The site on this DUF2203 domain-containing protein posed a problem of mixed chemistry: a binder had to cover aliphatic and aromatic side chains spread across helices, strands and loops while accommodating the charged and polar groups among them. All structures and outcomes described here were computed, and none was measured in a laboratory.

Target sequence: MFTLAEARSELTTLLPVLDEIVRLRADAAELAVGGSSLGGLPEFKAAQARLDELMETVQKTGAELKGFAPLLVDFPSEMDGVPVLLCWLEGDRELTWYHRADLGFAGRRPL

Starting minibinder, the initial lead: RRQPYNVMFKQDPDDPDKLNAFMILADTDASYSGIVPAADVPDGIVDSLTLVLEDEDGNEVDITFEKAVIMVMKLNGEIFAPLVAAERTIRPR

Predicted complex (target, then binder):
Amino acid sequence: MFTLAEARSELTTLLPVLDEIVRLRADAAELAVGGSSLGGLPEFKAAQARLDELMETVQKTGAELKGFAPLLVDFPSEMDGVPVLLCWLEGDRELTWYHRADLGFAGRRPL
Amino acid sequence: RRQPYNVMFKQDPDDPDKLNAFMILADTDASYSGIVPAADVPDGIVDSLTLVLEDEDGNEVDITFEKAVIMVMKLNGEIFAPLVAAERTIRPR
């Protein structure tokens, strides 16, 4: 479980990792179209192995990867004794959203 | 920048033969979820894949992904598999 300050600090550490995940996602999407200039099965397997390393890095922090395109990262937290998830969505510059743990992403509110 | 179409699969904590699926639509904040058999989620490049998921109101939909790649990984011994696709169709059941 993270305080807001802990989650913001961890997000700063994770941003380069999340950026690389986004780049590998673009590579994977191109391979899915077929006829890709990125290559074939060996290139796919290499991207998968690297992505595995990066996602493991995110999970080891206690953050949760909830979505992949757009990339969505939740930090388990609480507000006034109520369990919440602090949400980072791809494109956010900092951690500015949350939702109650018992509500879904649609219940998202600004911090 | 246009996002590829996606869903994330994670191993169901209660059933190793099932995956929990979650998808959000970035431009509408809508989300879809469901539990699918792990056998229905192949690793690699897939021409077409159809899933049955639920919207936030519990209504079932068929979601078809075309020209997809699924990257099945194990993180701490549990399955974790993002999917990205070039094309997606959502149809009410």
């Amino acid at each position: 479980m993270f305080t807001l300050a802990e989650a913001r600090s961890e997000l700063t550490t994770l941003l380069p990792v999340l950026d690389e995940i986004v780049r590998l996602r673009a590579d994977a999407a191109e391979l899915a179209v077929g006829g890709s200039s990125l290559g074939g099965l060996p290139e796919f397997k290499a991207a998968q192995a690297r992505l595995d390393e990066l996602m493991e890095t995110v999970q080891k922090t206690g953050a949760e990867l909830k979505g992949f395109a757009p990339l969505l990262v939740d930090f388990p937290s609480e507000m006034d004794g109520v369990p919440v998830l602090l949400c980072w969505l791809e494109g956010d510059r900092e951690l500015t959203w949350y939702h109650r743990a018992d509500l879904g992403f649609a219940g998202r509110r600004p911090l | 920048r246009r996002q590829p179409y996606n869903v994330m699969f994670k191993q169901d904590p209660d059933d190793p033969d099932k995956l929990n699926a979650f998808m959000i639509l970035a431009d509408t904040d809508a989300s879809y979820s469901g539990i699918v058999p792990a056998a229905d989620v192949p690793d690699g490049i897939v021409d077409s894949l159809t899933l049955v998921l639920e919207d936030e109101d519990g209504n079932e939909v068929d979601i078809t992904f075309e020209k997809a790649v699924i990257m099945v990984m194990k993180l701490n011994g549990e399955i974790f598999a993002p999917l990205v696709a070039a094309e997606r169709t959502i149809r009410p059941r």

The first candidate, D43E/P82R, ranked worse than the starting design. Binder Asp43, in a loop, had formed a salt bridge with target Lys45 and a hydrogen bond to target Gln48, while binder Pro82, in a strand, had rested on target Phe68. The candidate could not be placed reliably on the target. Either the longer acid or a bulky cation beside an aromatic ring may have been responsible.

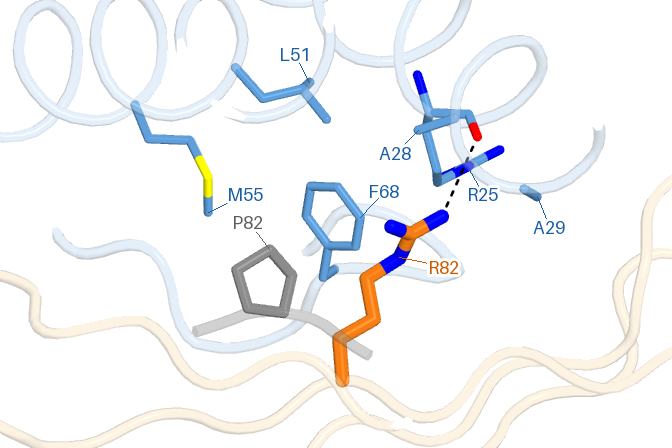
P82R is shown near target Leu51, Met55 and Phe68, with the old side chain gray, the new one orange and target residues blue. Only one of the repeated predictions is pictured each time, with dashes for its possible hydrogen bonds; some don't hold up in repeat predictions, and the text doesn't count them.

With G44I/N76H, predicted binding was much weaker. Both binder loop residues had been marginal to the interface, Gly44 grazing target Phe44 and Asn76 grazing target Glu56, so their contacts did not explain the loss. No dependable pose emerged. The loop might have needed the backbone freedom of glycine, but neither substitution was tested alone.

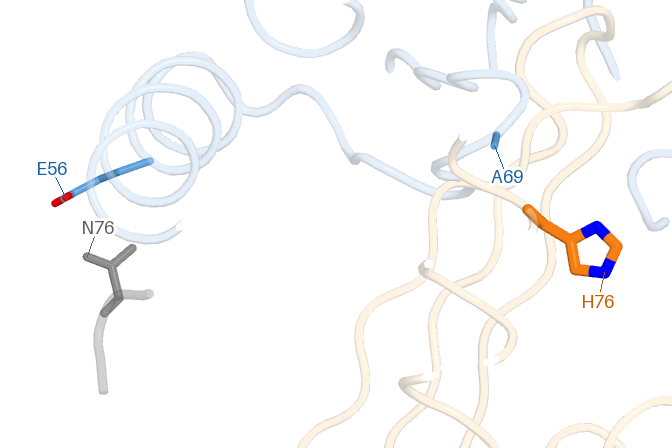
N76H is overlaid on the earlier design's pose, beside target Glu56 and Ala69.

F22M was predicted to diminish binding. The ring of binder Phe22, on a strand, had lain against target Lys66, whereas the methionine variant had no well-defined binding mode. A flat, rigid ring may have covered the hydrocarbon portion of that lysine better than a flexible thioether could.

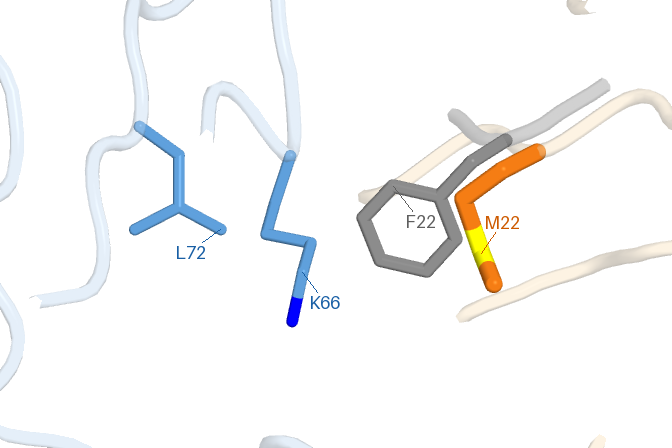
F22M is shown with target Lys66 and Leu72.

The candidate carrying D43L ranked worse than the current lead. Leucine resembles aspartate in its branching but could provide neither the salt bridge to target Lys45 nor the side-chain hydrogen bond to target Gln48. Its own contacts were uncertain, but losing these polar interactions was a plausible cause.

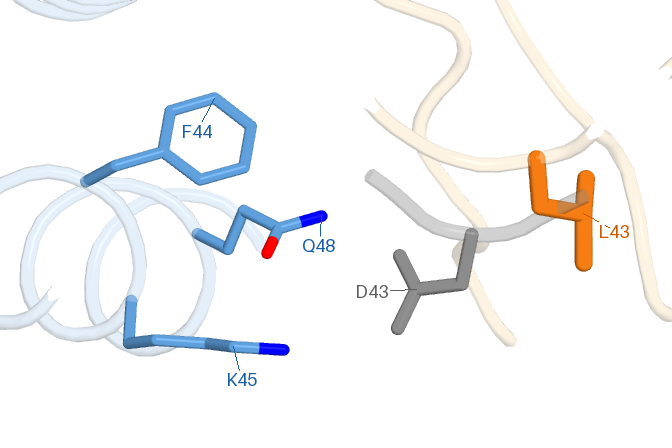
D43L appears beside target Phe44, Lys45 and Gln48.

D43V was predicted to bind more weakly as well, and its placement was likewise unresolved. Valine offered no polar side-chain group to target Lys45 or Gln48. Taken together, the variants suggested that this binder loop preferred a short carboxylate, although glutamate had been tested only alongside another substitution.

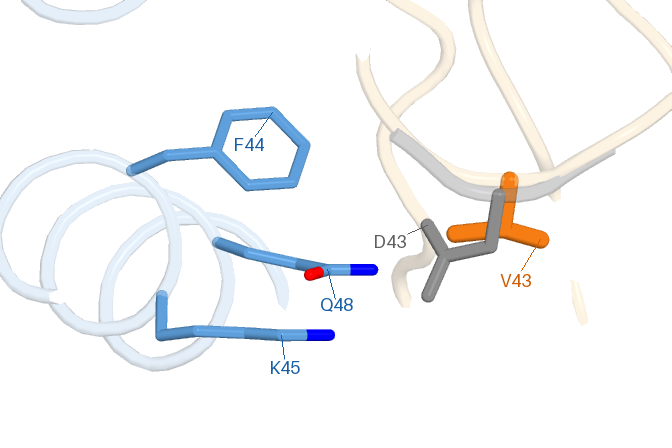
D43V is overlaid on the earlier design's pose, with target Phe44, Lys45 and Gln48.

I24R was predicted to be damaging. From its strand, binder Ile24 had packed against target Pro70 and Phe105, both nonpolar loop residues. The arginine variant gave no trustworthy pose, perhaps because a charged guanidinium group was costly to bury on so hydrophobic a patch.

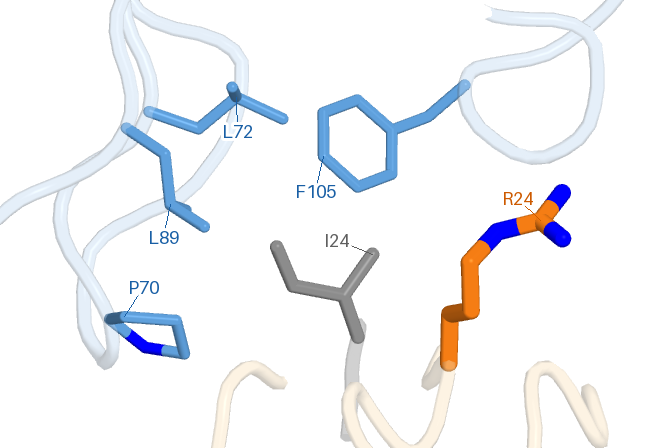
I24R is shown among target Pro70, Leu72, Leu89 and Phe105.

L75Q was predicted to boost binding, and this candidate became the current lead. Binder Leu75, on a strand, had contacted Asp52, Met55 and Glu56 of a target helix. Glutamine kept the packing on Met55 and added hydrogen bonds to the Asp52 side chain and to the backbone of Asp52 and Glu56. An amide probably suited this partly acidic surface because it offered polar partners while retaining methylene groups for packing.

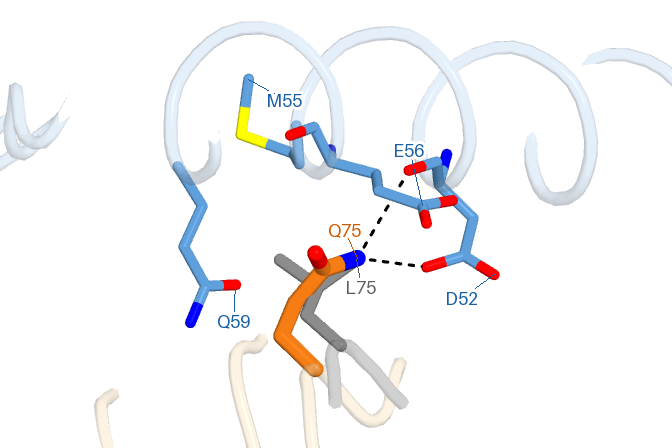
L75Q is shown with target Asp52, Met55, Glu56 and Gln59.

Adding K10Q to that lead made predicted binding weaker. Binder Lys10, on the first strand, had only brushed target Leu65 and Lys66, whereas glutamine hydrogen-bonded to the Leu65 backbone. Elsewhere, binder Val84 gained contact with target Ala29, but binder Gln3 and Pro4 lost their contacts with target Pro70 and Ala29, respectively. The new hydrogen bond may not have compensated for looser packing near the binder's N-terminus.

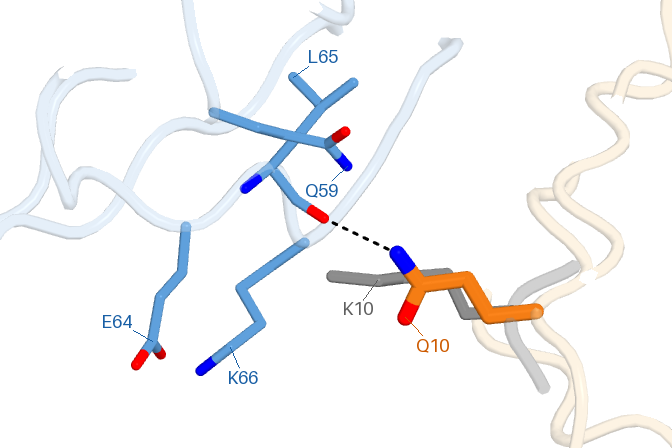
K10Q appears near target Gln59, Glu64, Leu65 and Lys66.

Q3Y/P4R ranked far worse than the current lead. In the binder's N-terminal loop, Gln3 had lain against target Ala69 and Pro70, and Pro4 against target Arg25, Ala29 and Ala69. The new contacts could not be assigned with confidence. Added bulk, loss of proline's rigidity and repulsion from target Arg25 were all possible causes.

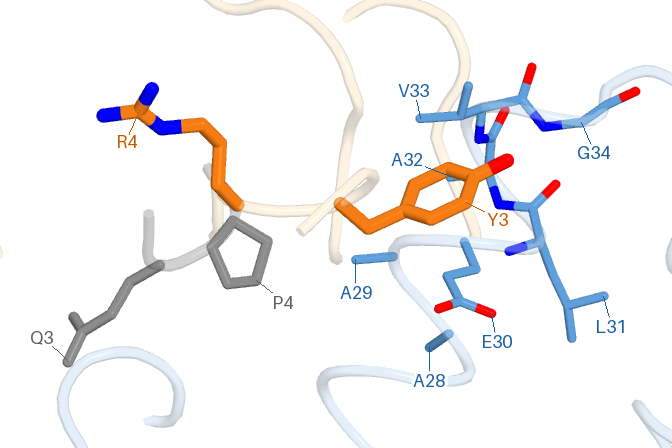
Q3Y/P4R is overlaid on the earlier design's pose, beside target Ala28 through Gly34.

N6G was predicted to bind much more tightly and was carried forward. Binder Asn6, on the first strand, had packed against target Phe68 and Ala69 and hydrogen-bonded to the Ala69 backbone, whereas glycine scarcely reached Ala69. Binder Val84 exchanged its contact with target Phe68 for contacts with Arg25 and Ala29, and binder Pro4 lost target Ala69. The local contacts did not account for the gain, although removing the side chain may have let the binder settle more favorably.

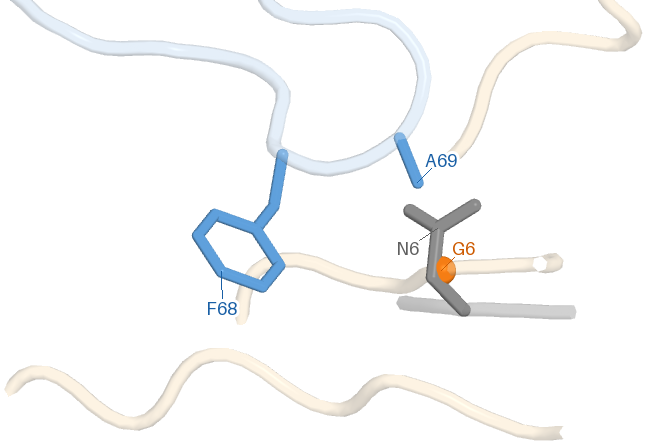
N6G is shown beside target Phe68 and Ala69.

V72L/L83I was predicted to be severely damaging. Binder loop residue 72 kept its backbone hydrogen bond to target Gln48, and strand residue 83 still only skimmed target Phe68. Binder Arg1 gained a salt bridge with target Glu30, while binder Phe22 lost its packing on target Leu72. These modest shifts did not readily explain so large an effect.

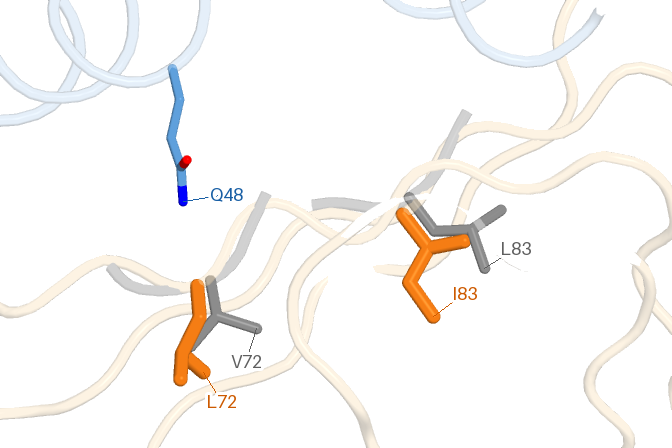
V72L/L83I is shown with target Gln48.

D29K/M71F was predicted to be advantageous and became the current lead. On one binder strand, Asp29 had touched target Phe105 and formed a salt bridge with target Arg108, whereas lysine lay against target Leu89. On another, Phe71 retained methionine's contacts with target Ala28, Phe44, Gln48 and Leu51 but exchanged Phe68 for Ala47. Binder Ile45 and Met73 also gained contacts with target Gly35 and Gln48, respectively. The ring may have filled this largely nonpolar helical pocket better, but the candidate did not separate the two contributions.

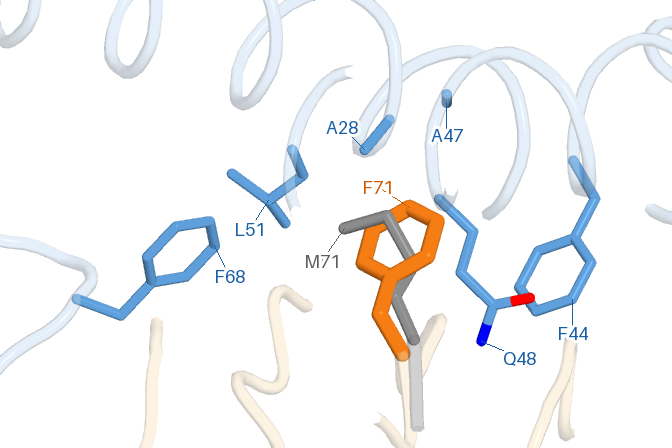
M71F is shown among target Ala28, Phe44, Ala47, Gln48, Leu51 and Phe68.

Q3N/I45V was predicted to be tolerated, ranking about level with the current lead, which was retained. Binder Gln3 by then made only glancing contact with target Arg25, Ala69, Pro70 and Glu90, and asparagine made no persistent contact. In a binder loop, Val45 touched target Leu31 and Gly35 just as isoleucine had, so shortening these side chains apparently cost little.

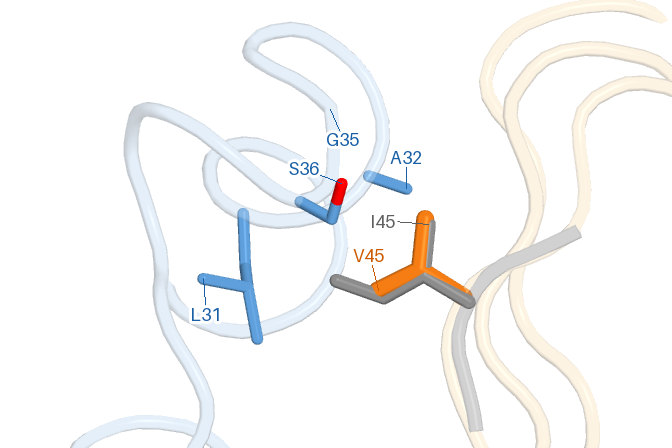
I45V appears beside target Leu31, Ala32, Gly35 and Ser36.

I45F left predicted binding essentially unchanged and was not adopted. The ring preserved the contacts with target Leu31 and Gly35 and extended to Ser36, Gly40 and Phe44. Valine, isoleucine and phenylalanine thus all seemed acceptable at this binder position, and wider contact brought no evident benefit.

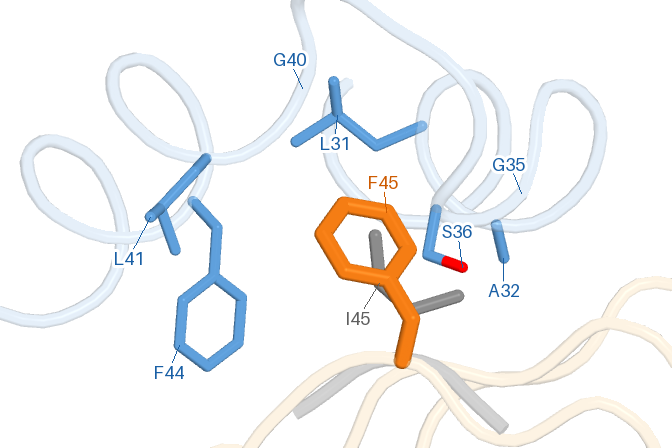
I45F is shown with target Leu31, Gly35, Ser36, Gly40 and Phe44.

For F22I/F71I, predicted binding was weaker. Binder Phe22 had packed against target Leu72 and Phe105, but isoleucine merely grazed target Lys66. Binder Ile71 kept target Phe44, Gln48 and Leu51 while losing Ala28 and Ala47. Binder Ile45, Lys67 and Met73 also parted from target Gly35, Val33 and Gln48, respectively. The smaller, β-branched side chains probably lacked the reach of the rings, though the loss could not be assigned to either alone.

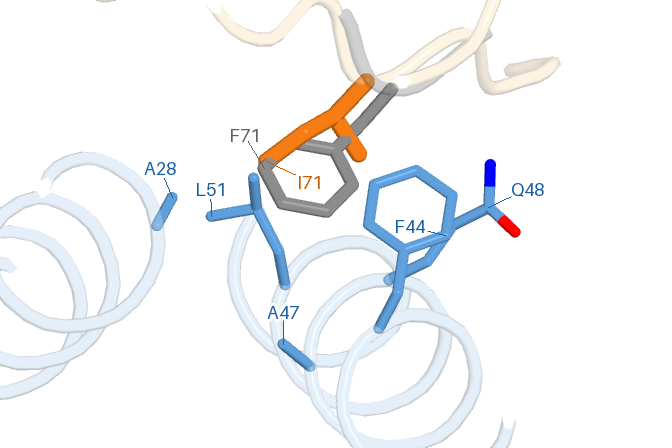
F71I is shown among target Ala28, Phe44, Ala47, Gln48 and Leu51.

L83Y was predicted to diminish binding sharply. Binder Leu83 had made only faint contact with target Phe68, and tyrosine had no consistent target partner. Binder Gly6 gained a backbone-to-backbone hydrogen bond with target Ala69, and binder Ile45 traded target Leu31 for Ala32. Binder Asp43, however, lost both its packing on target Phe44 and its hydrogen bond to target Gln48. The effect therefore appeared indirect, perhaps arising from disturbed packing within the binder.

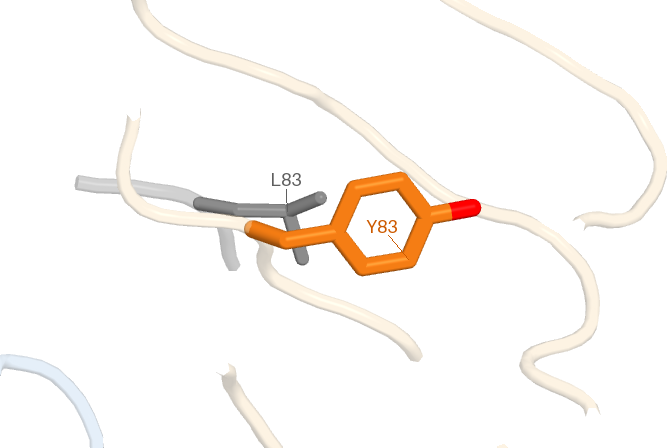
L83Y is shown with no target residue close enough to be drawn.

K29T ranked far worse than the current lead. Binder Lys29 had reached target Leu89, whereas threonine made no lasting contact. Binder Phe22, Ala26 and Asp43 also lost their packing on target Phe105, Pro70 and Phe44, respectively. Since aspartate and lysine had each engaged the target in its own way, threonine may have left this edge unanchored by offering neither the charge of the one nor the length of the other.

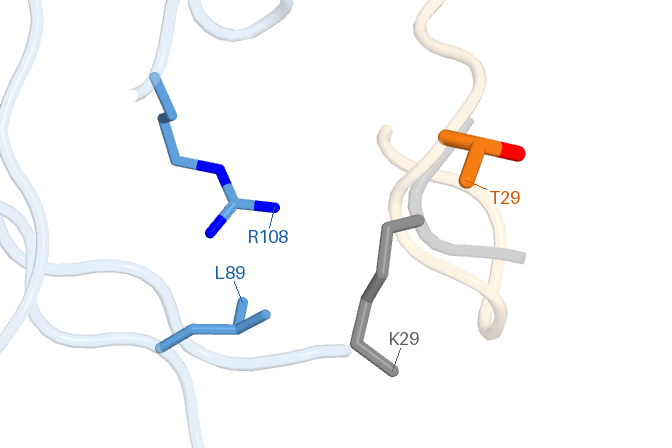
K29T appears near target Leu89 and Arg108.

The best design overall carried N6G/D29K/M71F/L75Q. It ranked far better than the starting design, and its interface was predicted with confidence.

Final sequence: RRQPYGVMFKQDPDDPDKLNAFMILADTKASYSGIVPAADVPDGIVDSLTLVLEDEDGNEVDITFEKAVIFVMKQNGEIFAPLVAAERTIRPR

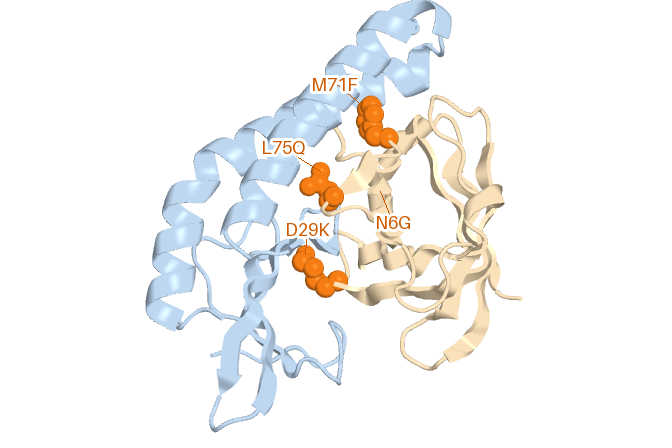
The whole final complex is shown with the target pale blue, the binder pale orange and the side chains that differ from the start as orange spheres.

Overall, the predictions favored a binder with a broad hydrophobic strand face and a few well-placed polar groups. Binder Val69, Phe71, Met73 and Val84 covered the target helices, with Phe71 seated among target Ala28, Phe44, Ala47 and Leu51. Binder Phe22 and Ile24 supplied an aromatic ring and an aliphatic side chain to the patch around target Leu72 and Phe105, while binder Met8, Phe80 and Pro82 together covered target Met55 and Leu65 through Phe68. The preferred polar groups were a short acid at binder position 43, which joined the Val72 backbone in hydrogen bonding to target Gln48, and an amide at position 75, facing target Asp52. Glycine was favored over asparagine at binder position 6, lysine over glutamine at 10 and lysine over threonine at 29, whereas position 45 accepted nonpolar side chains of several sizes.

The predictions argued against an aliphatic residue at binder position 43, arginine at 24, loss of the ring at 22 and tyrosine at 83. They also disfavored the paired substitutions involving binder Pro4, Gly44, Val72 and Pro82, without isolating those positions. Sparse target contact did not make a residue safe to change, and additional contacts did not by themselves make predicted binding stronger.